The binder covers a surface of the addiction module toxin RelE, from Planctomycetota, where a strand near the N-terminus runs beside a helical region. The patch combines exposed strand backbone, a cluster of hydrophobic side chains and several charged residues. The binder is a nanobody of 113 residues, numbered sequentially along its chain rather than by an antibody scheme.

Target sequence: MAYRVEIDRQALKVMAGLPNKIQRQIAERIDSLADDPFPPDAEQIKGQVDIRRIRSGDYRIAYTIRKNILCVLVLRIGDRKDFYRYFDR

Starting nanobody: DVQLQASGGGSVQAGGSLRLSCVASQNIFSILLMGWYRQVPGSQRERVALIIAGGTKYAGSVEGRFTISRDNAKNSIYLQMNNLKPEDSAVYYCRALTSGDYWGQGTQVTVSS

Folding the sequences together gives this model.
Amino acid sequence: MAYRVEIDRQALKVMAGLPNKIQRQIAERIDSLADDPFPPDAEQIKGQVDIRRIRSGDYRIAYTIRKNILCVLVLRIGDRKDFYRYFDR
Amino acid sequence: DVQLQASGGGSVQAGGSLRLSCVASQNIFSILLMGWYRQVPGSQRERVALIIAGGTKYAGSVEGRFTISRDNAKNSIYLQMNNLKPEDSAVYYCRALTSGDYWGQGTQVTVSS
């Protein structure tokens, strides 16, 4: 396990309001980023050079990687239909 | 900030048992992920047993022998380790993931054959 994980407080609030099964699924995906923040399903968000996105069911997890301090920062968690509104294209 | 204090390590013969404890400086019932990791010198830390969003997950090598539990009133998690094997020898670290990522200082477990 090479990376430490930090979660934005607003993203954590969104997560806390989700059903337990969904929280568990998202938490497991976030924890896996500590081992490898570049999973094969990670995609760069269009127009956001340093922000990546992974999926957990209908949910998306946006994060950035601070390699110099070995940190993954989870920026946003949201349903796919609301998620991209934050990033606007 | 969350501070974590791990204890309960020691030396035991193969087949024996140990119980690890980890006490948090704040209440733990809202923490997203808590659990135990272990590390042998020269290797990466590996997941041993986790409580994630109210469920548990175990490494395959310890499933059926180790049990993670928690006591919210004492702000503590525990790792009951039964039928210990020499390959279980490691430093065991507890971890809490909230908005931040916090680790205990570790406790040594040594299992002799």
């Amino acid at each position: 396990m090479a990376y430490r994980v930090e979660i934005d407080r607003q993203a954590l609030k969104v997560m806390a309001g989700l059903p337990n099964k969904i929280q568990r699924q998202i938490a497991e995906r976030i924890d896996s980023l500590a081992d490898d923040p570049f999973p094969p399903d990670a995609e760069q968000i269009k127009g956001q050079v340093d922000i990546r996105r992974i999926r957990s069911g209908d949910y998306r997890i946006a994060y950035t990687i601070r390699k110099n301090i070995l940190c993954v920062l989870v920026l946003r968690i949201g349903d796919r239909k609301d998620f991209y509104r934050y990033f606007d294209r | 900030d969350v501070q974590l204090q791990a204890s309960g390590g020691g030396s035991v013969q193969a087949g024996g048992s140990l119980r690890l404890s980890c006490v948090a400086s704040q209440n733990i019932f809202s923490i997203l992920l808590m659990g135990w990791y272990r590390q042998v010198p020269g290797s990466q830390r590996e997941r041993v047993a986790l409580i994630i969003a109210g469920g548990t997950k175990y490494a395959g090598s310890v499933e059926g022998r180790f049990t993670i539990s928690r006591d919210n009133a004492k702000n503590s998690i525990y790792l009951q380790m039964n039928n210990l094997k020499p390959e279980d020898s490691a430093v065991y670290y507890c971890r809490a993931l909230t908005s931040g990522d916090y680790w205990g200082q570790g406790t040594q477990v040594t299992v002799s054959s």

All structures and binding effects described here come from computation, not from measurement. Each variant is built on the current lead, the best design so far, and compared with it.

## Variant 1: Leu33 to Lys and Arg95 to Ile

Changing Leu33 to Lys and Arg95 to Ile probably impairs binding severely. In the starting design, Leu33 in CDR1 rests against target Asp31, and Arg95 in CDR3 forms a salt bridge with the same residue. The variant has no reliable bound model. Isoleucine cannot pair with a carboxylate, and the new lysine apparently does not compensate, though either substitution could be responsible.

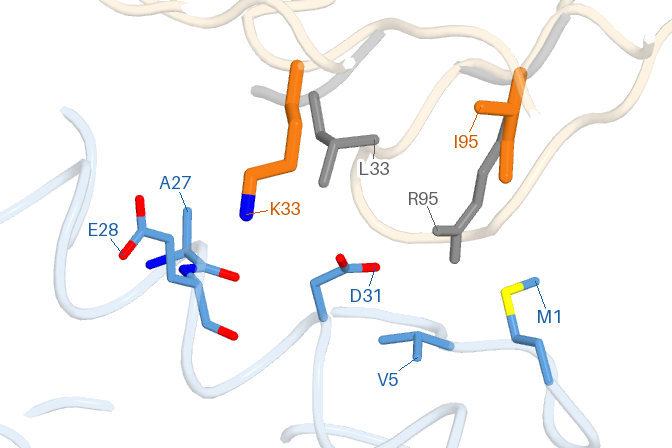
Arg95 to Ile and Leu33 to Lys, laid onto the earlier pose near target Asp31, with old side chains in gray, new ones in orange and target residues in blue. Throughout, dashed lines are the polar contacts of just the one model drawn; the text goes by what most predictions agree on, which may be fewer bonds.

## Variant 2: Leu32 to Met

Once Leu32 is changed to Met, predicted affinity is essentially unchanged. This CDR1 leucine lies against target Leu12, Met15 and Ala27. Methionine keeps the last two and reaches Ile7 in place of Leu12, which looks like an even exchange of hydrophobic contacts. The starting design remains the lead.

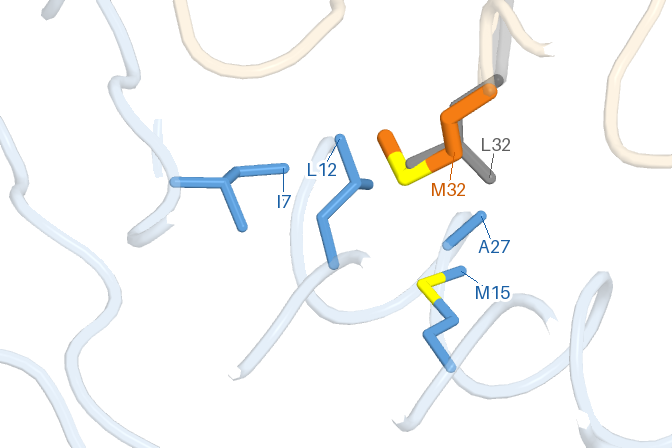
Leu32 to Met among target Ile7, Leu12, Met15 and Ala27.

## Variant 3: Leu50 to Ile and Gly54 to Leu

The modelled effect of Leu50 to Ile with Gly54 to Leu is strongly detrimental. Both sit in CDR2, where Leu50 only grazes target Asp31 and Gly54 makes no consistent contact. The variant cannot be placed on the target with confidence, and the old contacts do not explain why. The loop may need glycine's flexibility, or branching at position 50 may disturb its shape.

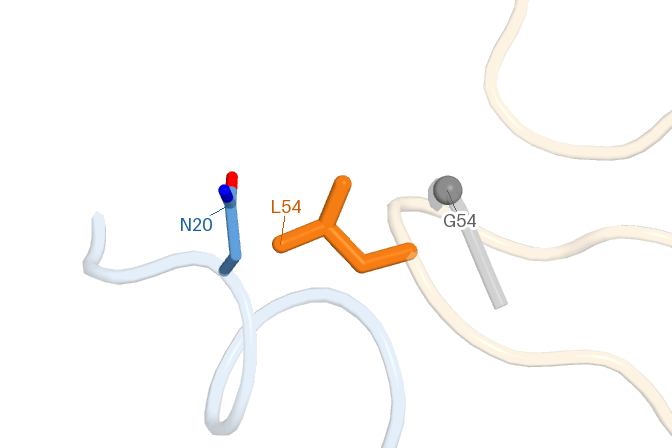
Gly54 to Leu, with target Asn20.

## Variant 4: Arg95 to Tyr and Gly100 to Lys

The variant combining Arg95 to Tyr and Gly100 to Lys is predicted to lower affinity sharply. Gly100, in CDR3, only brushes target Val5, whereas Arg95 supplies a salt bridge to target Asp31 that uncharged tyrosine cannot reproduce. No dependable complex emerges. The missing charge is the likelier cause, but the pair does not isolate it.

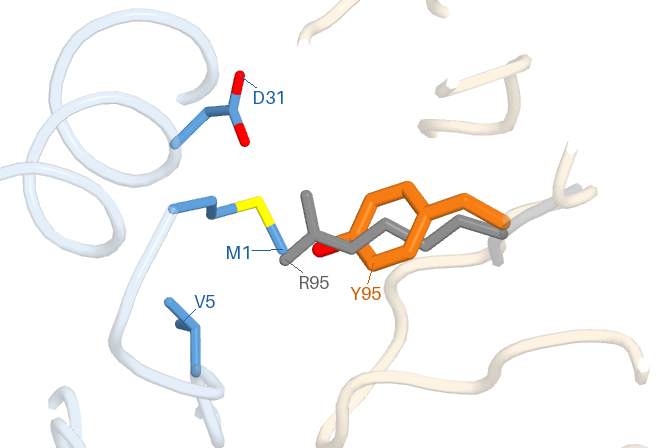
Arg95 to Tyr, laid onto the earlier pose near target Met1, Val5 and Asp31.

## Variant 5: Leu32 to Ile and Thr98 to Ser

With Leu32 to Ile and Thr98 to Ser, predicted binding improves. Ile32 stays against target Leu12 and Met15 but loses Ala27 in this model. Ser98 in CDR3 lightly touches target Ile7 and Leu12, as threonine did. Neither adds a contact, so the gain may reflect a subtler fit of the two loops around the hydrophobic cluster. Both substitutions enter the current lead, with the credit undivided.

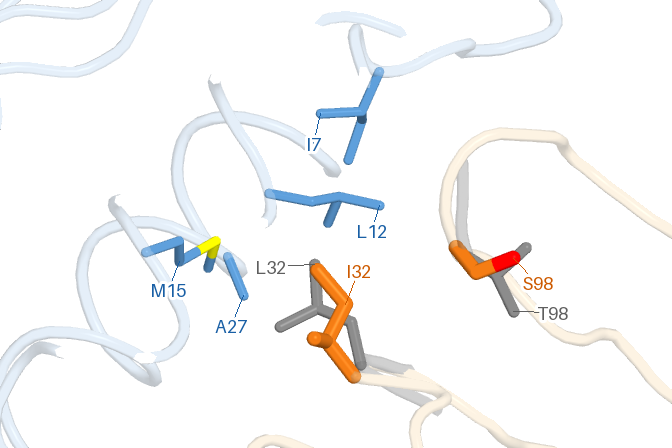
Leu32 to Ile and Thr98 to Ser, with target Ile7, Leu12, Met15 and Ala27.

## Variant 6: Gly100 to Arg

The Gly100 to Arg variant is expected to bind about as tightly as the current lead. Like glycine, the arginine makes only glancing contact with target Val5. The long, charged side chain is accommodated but finds no steady partner in this model, and it is not carried forward.

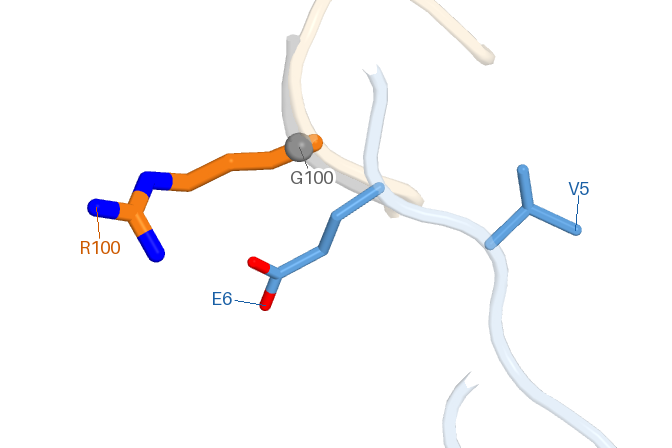
Gly100 to Arg near target Val5 and Glu6.

## Variant 7: Ile32 to Tyr and Arg95 to Trp

Changing Ile32 to Tyr and Arg95 to Trp probably weakens binding greatly. Ile32 had been nestled against target Leu12 and Met15, and Arg95 paired with target Asp31. With aromatic rings at both positions, the binding mode becomes uncertain. Crowding of the hydrophobic cluster, loss of the salt bridge, or both could account for this.

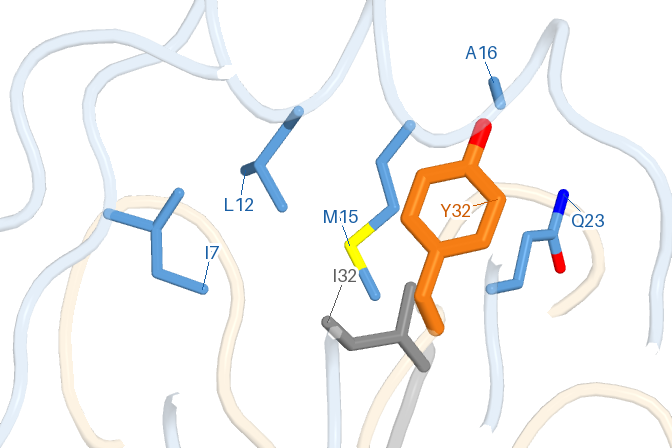
Ile32 to Tyr, with target Ile7, Leu12, Met15, Ala16 and Gln23.

## Variant 8: Ile32 to Phe and Ser99 to Gly

Once Ile32 becomes Phe and Ser99 becomes Gly, computed affinity is far lower. Phenylalanine adds target Ile7 and Ala27 to the existing contacts with Leu12 and Met15. Gly99 in CDR3 retains the backbone-to-backbone hydrogen bond with target Ile7. Elsewhere, binder Lys57 loses its salt bridge to target Glu28. The ring may shift the binder, or glycine may loosen CDR3. Either way, touching more residues need not mean fitting better.

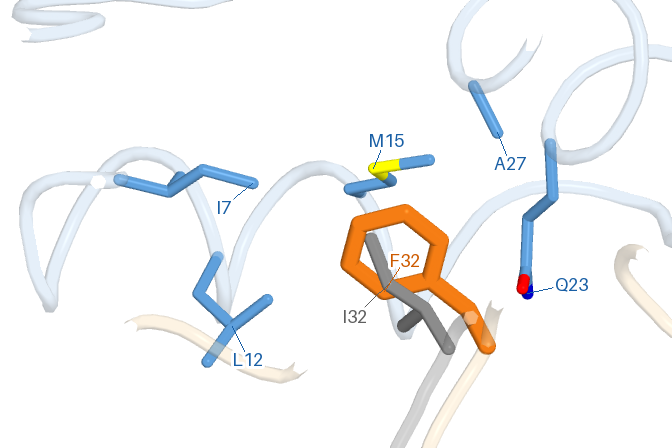
Ile32 to Phe among target Ile7, Leu12, Met15, Gln23 and Ala27.

## Variant 9: Ser30 to Asn

The predicted effect of Ser30 to Asn is favorable. Serine at this CDR1 position has no lasting contact with the target, while the longer asparagine reaches target Leu12. Binder Ala53 also gains contact with target Asn20, suggesting a small adjustment in how the nanobody sits. Asn30 joins the current lead.

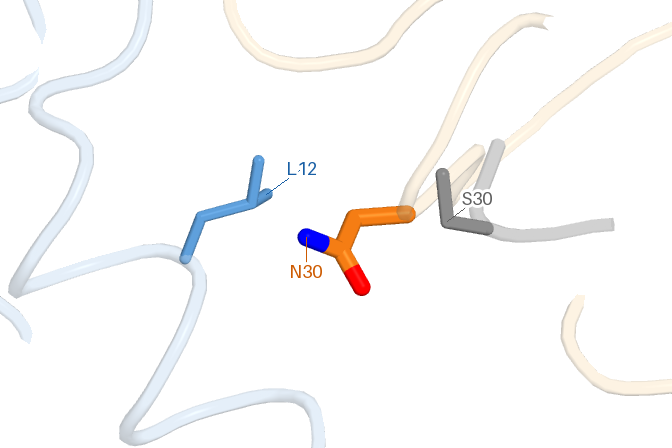
Ser30 to Asn beside target Leu12.

## Variant 10: Gly100 to Arg

Gly100 to Arg, now on the lead carrying Asn30, is modelled as enhancing affinity. Where glycine merely skims target Val5, arginine forms a salt bridge with target Glu6 on the strand. That pairing is absent in variant 6, which differs only at position 30, so Asn30 may help position the binder for it. A substitution's value can depend on the rest of the sequence. Arg100 is carried forward.

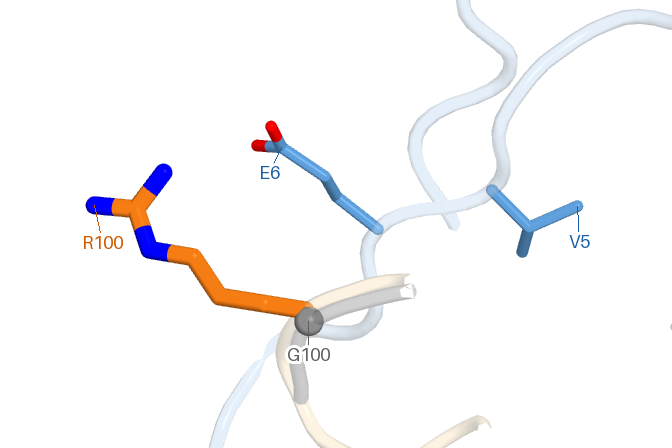
Gly100 to Arg, with target Val5 and Glu6.

## Variant 11: Ala53 to Val

With Ala53 changed to Val, predicted binding holds steady. In the current lead, this CDR2 alanine rests on target Arg24. Valine extends the contact to target Asn20 and Gln23. The backbones of binder Val53 and Gly55 now hydrogen-bond to Arg24, while that of binder Ile52 no longer does. The loop seems to rearrange its contacts without net benefit, and the lead keeps alanine.

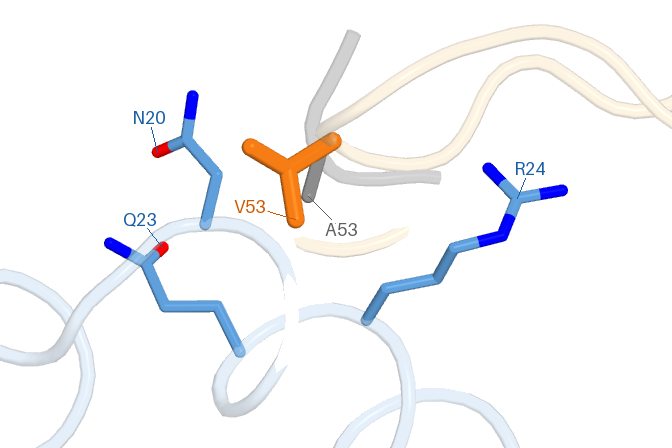
Ala53 to Val near target Asn20, Gln23 and Arg24.

## Variant 12: Leu97 to Phe

The Leu97 to Phe variant is expected to bind far less tightly than the current lead. Leu97 in CDR3 fits against target Val5 and Ile7, and with phenylalanine no convincing complex is found. Both side chains are hydrophobic, so size and shape are the likely problem. A rigid ring may keep CDR3 from lying close to the target strand.

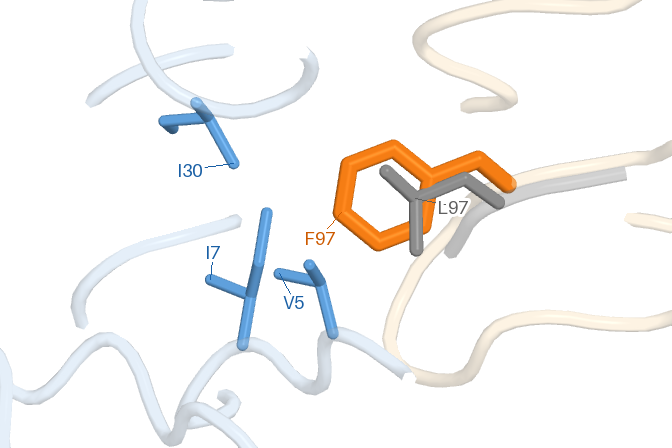
Leu97 to Phe, with target Val5, Ile7 and Ile30.

## Variant 13: Phe29 to Ser

Phe29 to Ser probably makes little difference to binding. Neither side chain at this CDR1 position engages the target consistently, which fits the outcome. Binder Arg100 comes close to the like-charged target Arg4, without evident net cost. The lead retains Phe29.

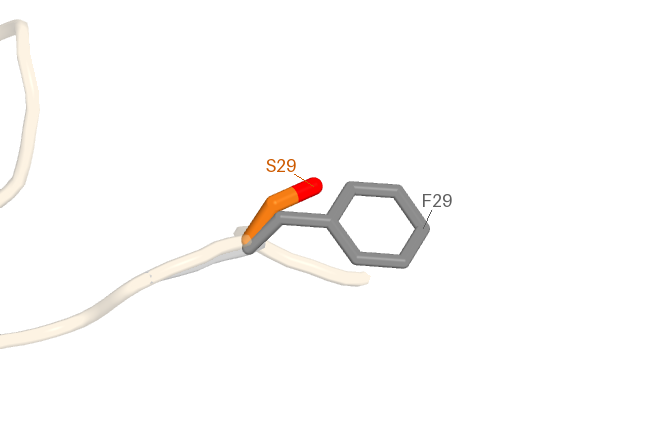
Phe29 to Ser, with no target residue close enough to be drawn.

## Variant 14: Leu97 to Val

Once Leu97 is changed to Val, modelled affinity stays about the same. The shorter side chain only just reaches target Val5 and Ile7. Binder Asn30 regains contact with target Leu12, missing from the current lead's model, and binder Ile32 meets target Ile30. Binder Ile52 loses its backbone hydrogen bond to target Arg24. These shifts may offset one another. Position 97 seems to tolerate shrinking better than enlargement, and leucine stays.

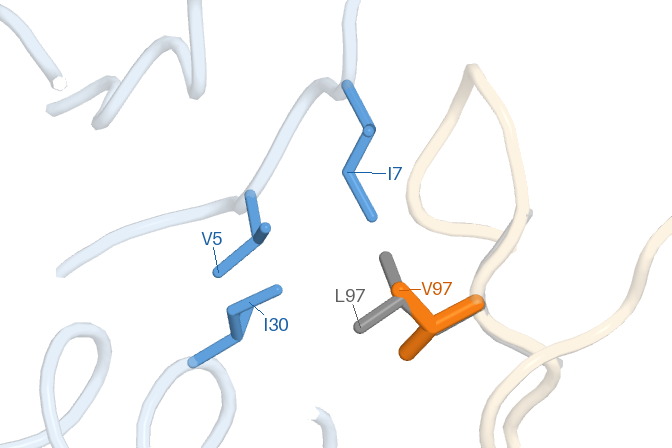
Leu97 to Val, with target Val5, Ile7 and Ile30.

## Variant 15: Gly55 to Asp

The computed effect of Gly55 to Asp is detrimental. Glycine in CDR2 has only slight contact with target Arg24, whereas aspartate lies against it and forms a salt bridge. Binder Asn30 again meets target Leu12, and binder Ile52 loses its backbone hydrogen bond to Arg24. That bond also disappears in neutral variants, so the contacts do not fully explain the decline. An exposed salt bridge may not repay the cost of desolvating the charge or replacing a loop glycine. Gly55 stays.

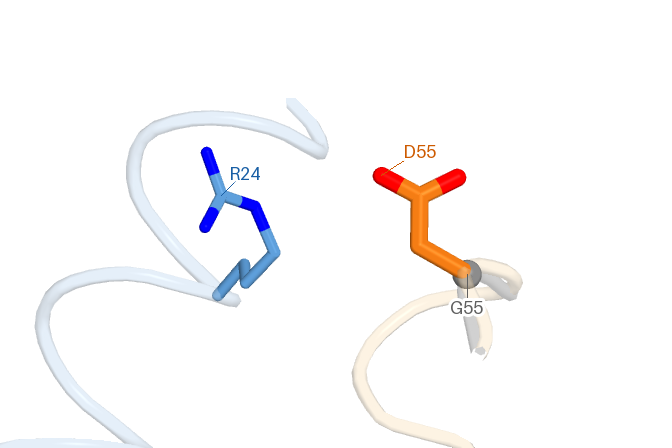
Gly55 to Asp beside target Arg24.

## Variant 16: Ala53 to Thr

Ala53 to Thr is predicted to preserve affinity. Threonine touches target Asn20 and Gln23 in place of alanine's contact with Arg24. Taken with the valine variant, this suggests that the polar helix surface accepts small side chains, with or without a hydroxyl, and has no clear preference among them. The lead is unchanged.

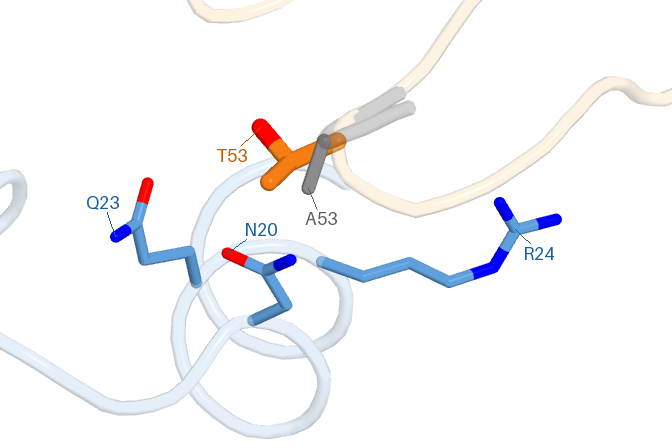
Ala53 to Thr near target Asn20, Gln23 and Arg24.

## Variant 17: Ile32 to Met

With Ile32 changed to Met, predicted binding worsens. In the current lead, Ile32 contacts target Ile7, Met15 and Ala27. Methionine keeps these and adds target Ile30. Binder Asn30 picks up target Leu12, but binder Ile52 loses contact with target Glu28. Since methionine roughly matches leucine in variant 2, the compact, less flexible isoleucine may suit this cluster better than either. Ile32 is retained.

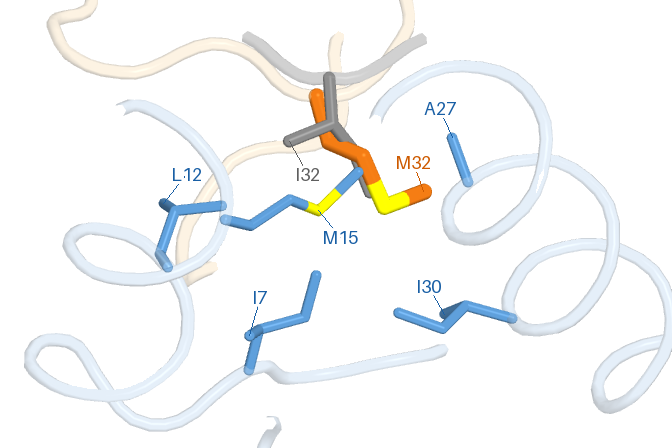
Ile32 to Met among target Ile7, Leu12, Met15, Ala27 and Ile30.

## Variant 18: Arg95 to Met

The Arg95 to Met variant is expected to bind much more weakly than the current lead. Methionine offers a long, flexible side chain but no charge for the salt bridge with target Asp31, and no trustworthy bound arrangement results. This substitution stands alone, so it supports the inference that losing Arg95 could by itself explain variants 1, 4 and 7. The lead keeps its arginine.

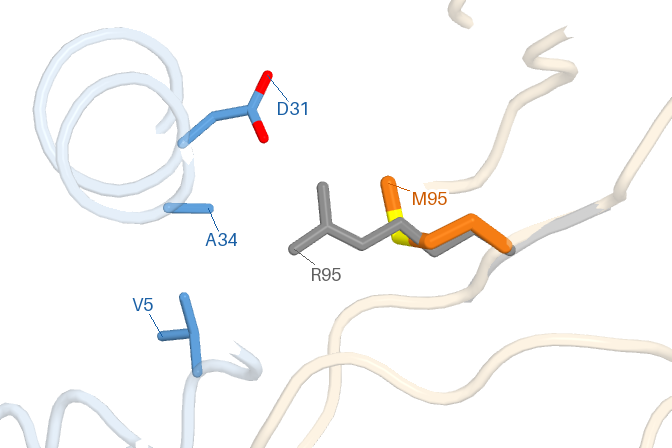
Arg95 to Met, laid onto the earlier pose near target Val5, Asp31 and Ala34.

## The final design

The best design overall is variant 10, which carries Ser30 to Asn, Leu32 to Ile, Thr98 to Ser and Gly100 to Arg. It is predicted to bind far better than the starting nanobody, and its interface is modelled with confidence.

Final nanobody: DVQLQASGGGSVQAGGSLRLSCVASQNIFNIILMGWYRQVPGSQRERVALIIAGGTKYAGSVEGRFTISRDNAKNSIYLQMNNLKPEDSAVYYCRALSSRDYWGQGTQVTVSS

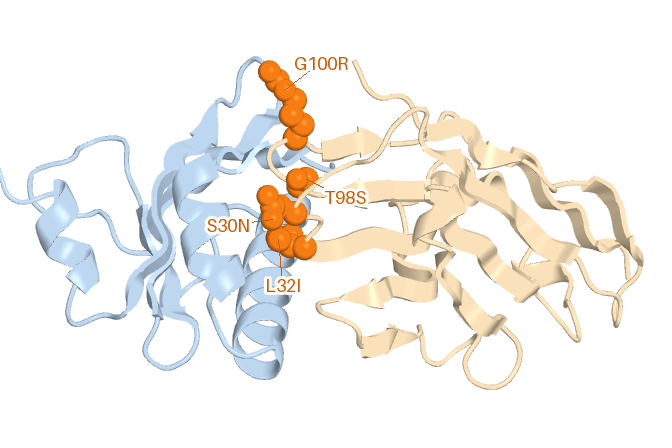
The final complex, with the target in pale blue, the binder in pale orange and the side chains that differ from the start as orange spheres.

## What this target wants from a binder

The predictions favor positive charge facing the target's acidic residues. Binder Arg95 pairs with target Asp31, and every variant lacking it fares far worse. Framework Arg47 bridges to target Asp31 and Asp35, and binder Lys57 to target Glu28, though neither position is varied. Binder Arg100 adds a bridge to target Glu6, with a predicted benefit seen only alongside Asn30.

Along the target strand, the models favor a close-lying CDR3, with Ser99 and Asp101 making backbone hydrogen bonds to target Ile7 and Val5. The hydrophobic cluster suits modest aliphatic side chains: isoleucine at binder position 32, adopted together with Ser98, and leucine or valine at 97. In CDR2, Ile52 lies against target Arg24 and Glu28, and position 53 accepts alanine, valine or threonine.

The predictions argue against removing the charge at binder position 95, placing phenylalanine at 97, or replacing Ile32 with methionine or Gly55 with aspartate. Aromatic rings at 32 and the replacement of Gly54 also call for caution, although they appear only in paired substitutions.